# Designing a nanobody against histone H1.0-A

The target is the H15 domain of Xenopus laevis histone H1.0-A: DHPKYSDMILDAVQAEKSRSGSSRQSIQKYIKNNYTVGENADSQIKLSIKRLVTSGTLKQTKGVGASGSFRLAK

The starting nanobody, numbered sequentially rather than by an antibody scheme, is: DVQLVESGGGLVQPGGSLRLSCVASGFTLYYYPMGWVRQAPGKGLEWVSDIRAGDRTDYADSVKGRFAISRDNAKNTLYLQMNRLKPEDTAVYYCARHSIGGLLTLEERIQIAGQGTQVTVSS

Structure prediction before any mutation:
């Protein structure tokens, strides 16, 4: 019903366009403010960030795991 | 499969009103940020309004107080009520599903748009 979390995460990262990357919290805030998502959005965003890093679509610039900062790998 | 179809445009005198409609198919518009953009003759695209989560709305300064965006989720339809129309409002109006991207151009933000509906405000 709603957009794929991967698409919403990429939207959030592109919108911020930070050289040091976007934090998970800023990504979550962007998605919740703009898209209509369900009550499990925080957990789904964490999982989707991990998949996007593993697939090489996102690069983790700070921290470890889903609590770090992330930017487009390009 | 994914489609937006605008309607409700026409010729109206200055000071008049029109209501534009946009029916979405292939997706549920309630879940996405949705909006209206317009293109006046010989000009680029101009953002007009959007509606987002929690029915939060925003408007371009040039239309604030005159236009009202809304949606009917049961009909999967987005609306733009346009009041106190001015000749400067003459444009093709497009319904759009777009991202809210701060550094993207308006054209880059548009994921899907309809074919548009003409609004002409003239004496």
């Amino acid at each position: 019903d709603h957009p794929k979390y991967s698409d919403m995460i990429l939207d959030a990262v592109q919108a911020e366009k930070s050289r040091s990357g976007s934090s998970r919290q800023s990504i979550q805030k962007y998605i919740k403010n703009n898209y209509t998502v369900g009550e499990n959005a925080d957990s789904q965003i964490k999982l989707s960030i991990k998949r996007l890093v593993t697939s090489g679509t996102l690069k983790q610039t700070k921290g470890v795991g889903a609590s770090g900062s992330f930017r487009l790998a390009k | 499969d994914v489609q937006l179809v605008e309607s409700g445009g026409g010729l109206v005198q200055p000071g008049g009103s029109l209501r534009l409609s946009c029916v979405a198919s292939g997706f549920t518009l309630y879940y996405y940020p949705m909006g209206w953009v317009r293109q006046a003759p010989g000009k680029g695209l101009e953002w007009v309004s959007d509606i987002r989560a929690g029915d939060r709305t925003d408007y371009a300064d040039s239309v604030k107080g005159r236009f009202a965006i809304s949606r009917d989720n049961a009909k999967n339809t987005l609306y733009l009520q346009m009041n106190r129309l001015k000749p400067e409002d003459t444009a093709v109006y497009y319904c759009a599903r777009h991202s809210i991207g701060g550094l993207l151009t308006l054209e880059e933000r548009i994921q899907i748009a309809g074919q548009g509906t003409q609004v002409t405000v003239s004496s």

All structures and binding effects here are computed rather than measured, and they may be mistaken.

## Step 1: Y31M

With Y31M, the complex is likely looser than with the starting design, our first baseline. Binder Y31, in CDR1, rests against target H2, P3 and T36 and shares a backbone hydrogen bond with T36. The methionine variant cannot be placed reliably on the target, so we can only infer that a flat ring suits these loop residues better than a flexible chain. The change is dropped.

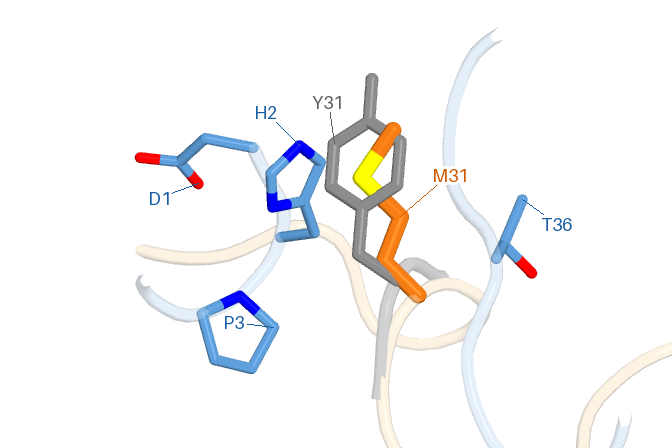
Y31M beside target D1, H2, P3 and T36, with the old side chain gray, the new one orange and target residues blue. Dashes in these pictures mark polar contacts in a single prediction; the text follows the consensus of the predictions, so the two can differ.

## Step 2: Y31A, P33D and A53L

Adding Y31A, P33D and A53L should make binding weaker. In the baseline, binder P33 lies against target N34 and Y35, while binder A53 in CDR2 bonds backbone to backbone with N34. Again no dependable pose emerges. Losing the ring at 31 may contribute, but so may the new charge or bulk. The baseline stands.

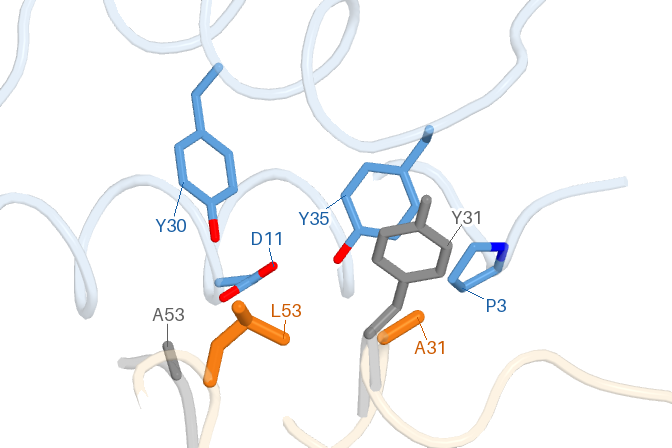
Y31A and A53L, with the old binder overlaid on the new pose, near target P3, D11, Y30 and Y35.

## Step 3: G54K, I100G and T105S

Introducing G54K, I100G and T105S is predicted to raise binding greatly. Binder position 100, in CDR3, gives up its packing against target N34, but its backbone now hydrogen-bonds to target D11 as well as Y30. Binder R52 gains a hydrogen bond to N34, and the binder's G101 backbone gains one to target Y30.

Glycine may let the loop settle against these helical residues. Binder positions 54 and 105 make no lasting contact, although their contribution cannot be excluded. All three changes enter the baseline.

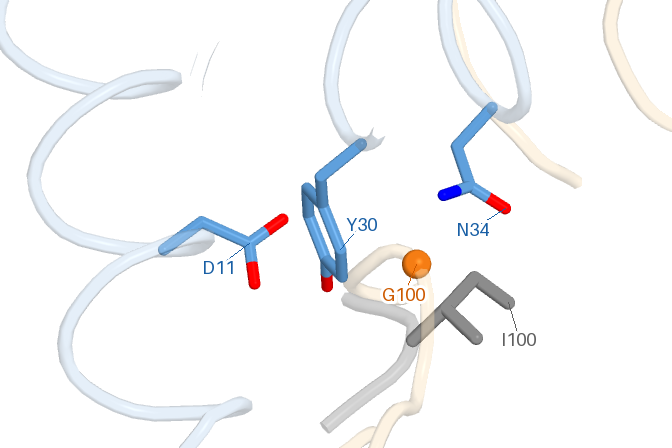
I100G with target D11, Y30 and N34.

## Step 4: R56K

Variant R56K is predicted to preserve affinity. The CDR2 arginine's hydrogen bond to the target N33 backbone disappears, as does binder Y31's contact with target P3. Neither seems essential here. The baseline keeps arginine.

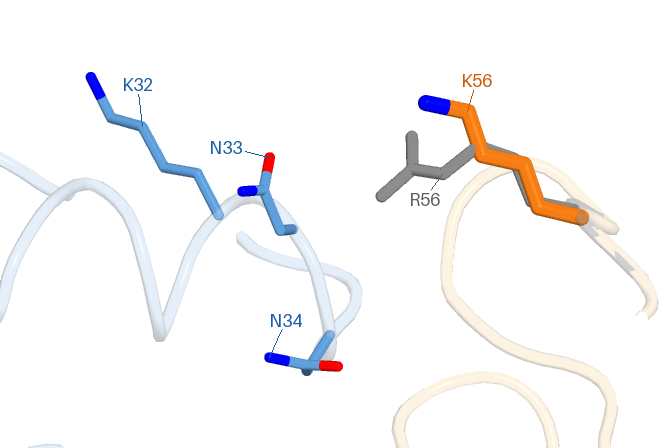
R56K with target K32, N33 and N34.

## Step 5: Q111K

Modeling suggests that the binder retains about the same affinity with Q111K. This CDR3 glutamine only grazes target Y35, and lysine finds no regular partner. Binder R56 gains a hydrogen bond to target N33 while CDR1 loses some packing, perhaps an even trade. The change is set aside.

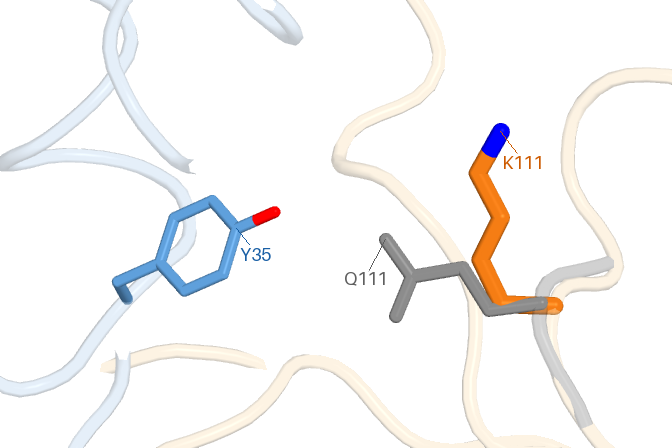
Q111K with target Y35.

## Step 6: R56K, G100M, L104Q and Q111K

Together, R56K, G100M, L104Q and Q111K improve predicted binding. Binder M100 keeps the backbone bond to target Y30, loses that to D11, and lays its side chain against target Y30 and N34. Binder Q104 touches target K17 as well as A15, while K56 and K111 make no stable contact. Binder R52, G101 and L103 lose hydrogen bonds, though R52 now packs against target N34.

Methionine's flexible, nonpolar chain suits an aromatic neighbor, so packing may outweigh the lost bonds, but this step cannot credit any single change. All four are carried forward.

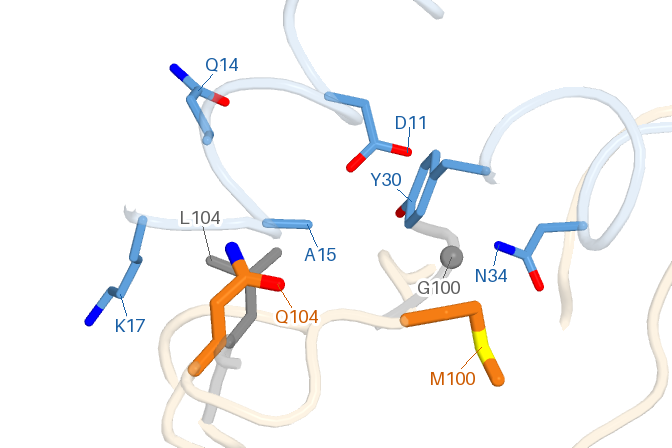
G100M and L104Q with target D11, Q14, A15, K17, Y30 and N34.

## Step 7: Q104L

The complex bearing Q104L is likely looser than the baseline. Leucine touches the same target residues, A15 and K17, but binder M100 loses its packing against target Y30, and binder L103 against K17. New hydrogen bonds from binder S99 to target D11 and Y30 apparently do not compensate. Polar glutamine may support a better arrangement of CDR3, and it stays.

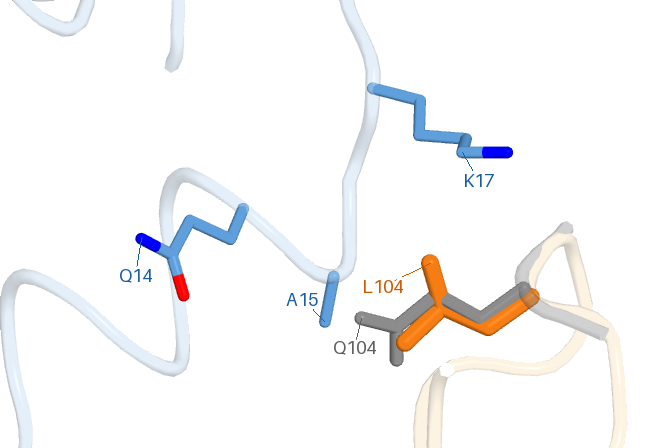
Q104L with target Q14, A15 and K17.

## Step 8: L106V

Adding L106V should make binding slightly tighter. Neither side chain at this CDR3 position consistently meets the target, but the backbone of binder L103 gains a hydrogen bond to target K17. The effect is plausibly indirect, through loop shape. V106 joins the baseline.

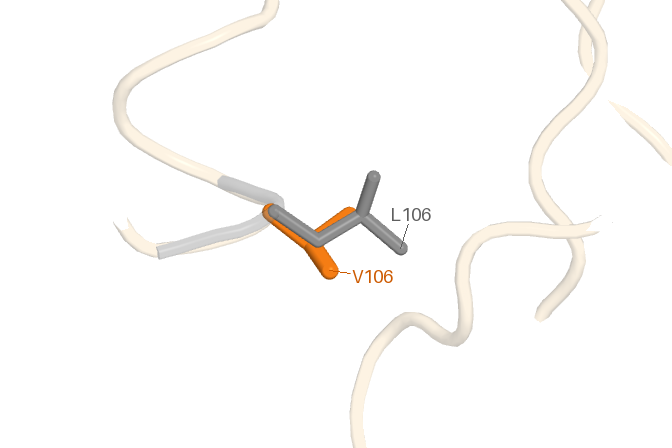
L106V, with no target residue near enough to draw.

## Step 9: D58S, Q104L, S105T and K111Q

Introducing D58S, Q104L, S105T and K111Q is expected to lower binding. In the current baseline, binder K111 hydrogen-bonds to target Q14, whereas glutamine merely brushes target D11 and Y35. Binder L104 touches target A15 and K17, where Q104 now meets only A15. Binder positions 58 and 105 have no steady partner, and K56 and S99 gain hydrogen bonds. Losing Q104 or K111 could explain the decline. None of the changes is kept.

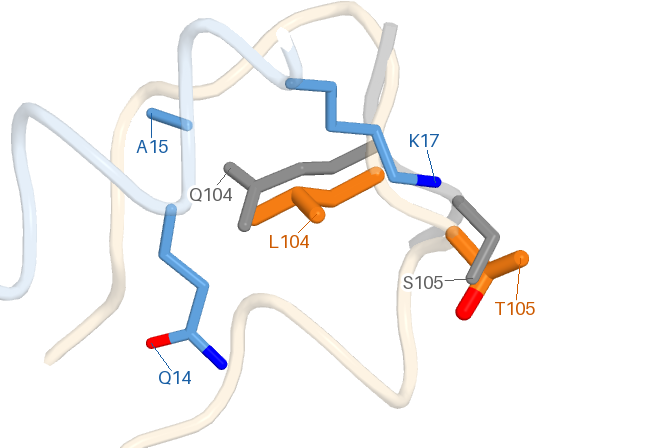
Q104L and S105T with target Q14, A15 and K17.

## Step 10: Y30L, G102P, Q104L and K111L

The variant with Y30L, G102P, Q104L and K111L is predicted to lower affinity sharply. Binder Y30 packs against target T36 and bonds to it through the backbone, but leucine hardly reaches it. Binder L104 again touches target A15 and K17, and P102 makes no lasting contact.

The bonds from binder 111 to target Q14 and from binder L103 to K17 also vanish. Together these losses seem to outweigh the gains, even a salt bridge from binder R97 to target D7. The baseline is unchanged.

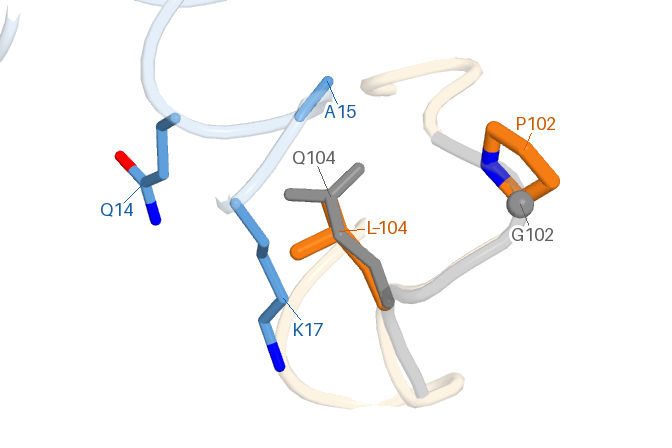
Q104L and G102P with target Q14, A15 and K17.

## Step 11: Q104A

Modeling suggests that the binder loses affinity with Q104A. Alanine gives up the packing against target A15 and only skims K17. Binder L103 loses its backbone bond to K17, while binder S99 again bonds to target D11 and Y30. Since both alanine and leucine fall short, glutamine's combination of length and polarity may be what matters. Q104 remains.

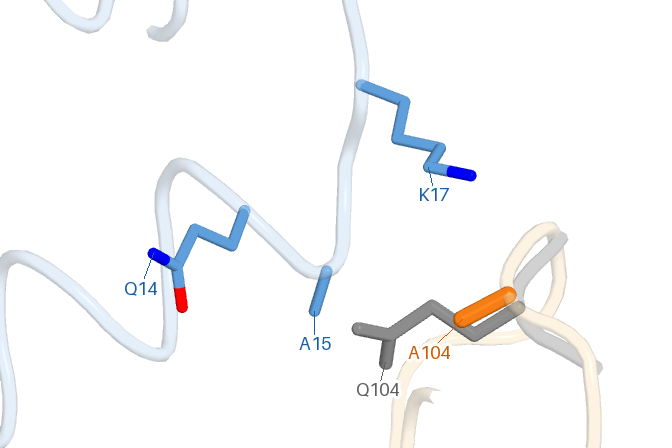
Q104A with target Q14, A15 and K17.

## Step 12: G102P, Q104L, S105T and K111Q

Combining G102P, Q104L, S105T and K111Q has little effect on predicted binding. Binder L104, Q111 and S99 behave as in step 9, and binder L103 loses its bond to target K17. This set differs from step 9 only in having G102P instead of D58S. Neither position steadily touches the target, so the contacts leave the different outcome unexplained. We keep the baseline.

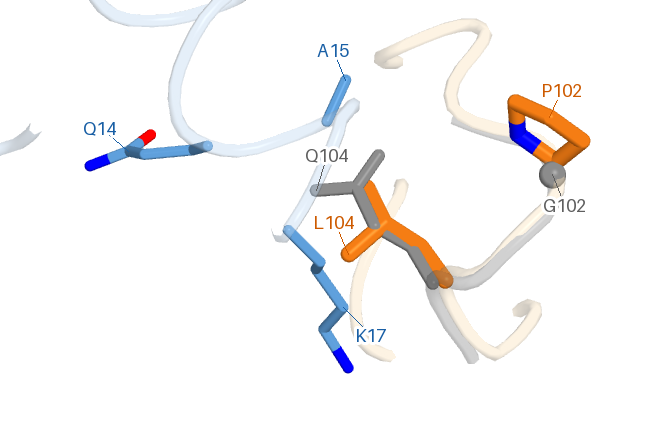
Q104L and G102P beside target Q14, A15 and K17.

## Step 13: Y31H, R52Q and L103Q

With Y31H, R52Q and L103Q, the complex is likely far looser than the baseline. Each change replaces a packing residue: binder Y31 against target D1, H2, P3 and T36, R52 against target N34, and L103 against target K17. No trustworthy pose results, as with the earlier replacements of Y31, but the blame cannot be apportioned. All three are discarded.

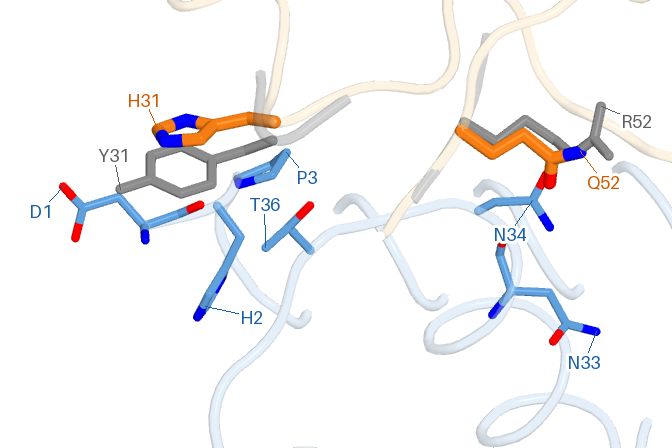
Y31H and R52Q with target D1, H2, P3, N33, N34 and T36.

## Step 14: L103N

Adding L103N should leave binding about the same. Asparagine keeps both the packing and the backbone bond with target K17, and adds a hydrogen bond to the target E16 backbone. Binder T28 and Y32 also gain bonds to target D1. Such bonds may bring little because they replace bonds to water. The baseline retains leucine.

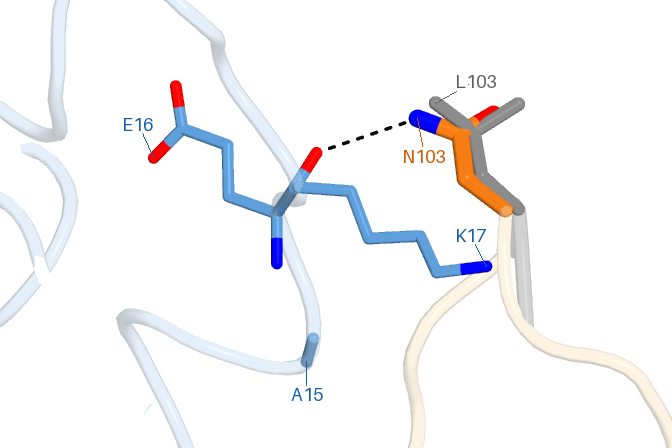
L103N with target A15, E16 and K17.

## The resulting design

The best design is the baseline from step 8, predicted to bind far better than the start. It carries G54K, R56K, I100M, L104Q, T105S, L106V and Q111K, and its interface is modeled with confidence.

Its sequence is: DVQLVESGGGLVQPGGSLRLSCVASGFTLYYYPMGWVRQAPGKGLEWVSDIRAKDKTDYADSVKGRFAISRDNAKNTLYLQMNRLKPEDTAVYYCARHSMGGLQSVEERIKIAGQGTQVTVSS

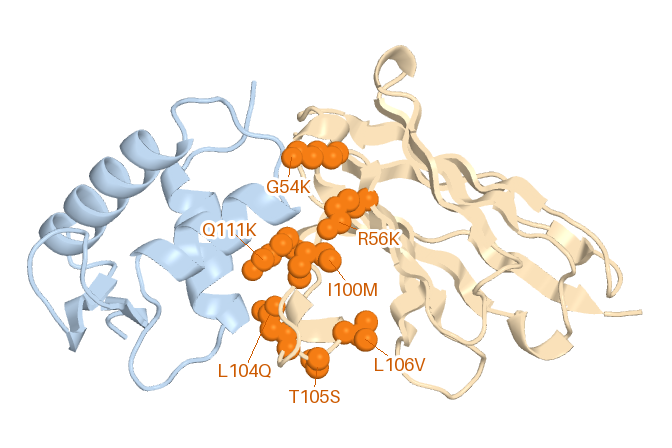
The final complex, with the target pale blue, the binder pale orange and side chains that differ from the start as orange spheres.

## What this target wants

The predictions favor an aromatic CDR1, with binder Y30, Y31 and Y32 covering the target's N-terminal residues, Y35 and T36. The evidence is clearest for Y31, the only one changed alone. Binder P33, R52 and A53 gather around target N34.

In CDR3, the favored design places methionine at 100 against target Y30 and N34, and lysine at 111 toward target Q14, though both arrived in a group. Glutamine at 104, beside target A15, is preferred to leucine or alanine. Position 103 accepts leucine or asparagine against target K17, and valine at 106 helps slightly.

The predictions argue against replacing the binder's tyrosine at 31 and, less certainly, at 30. They also warn against judging a change by added hydrogen bonds, which here often accompany unchanged or weaker predicted binding.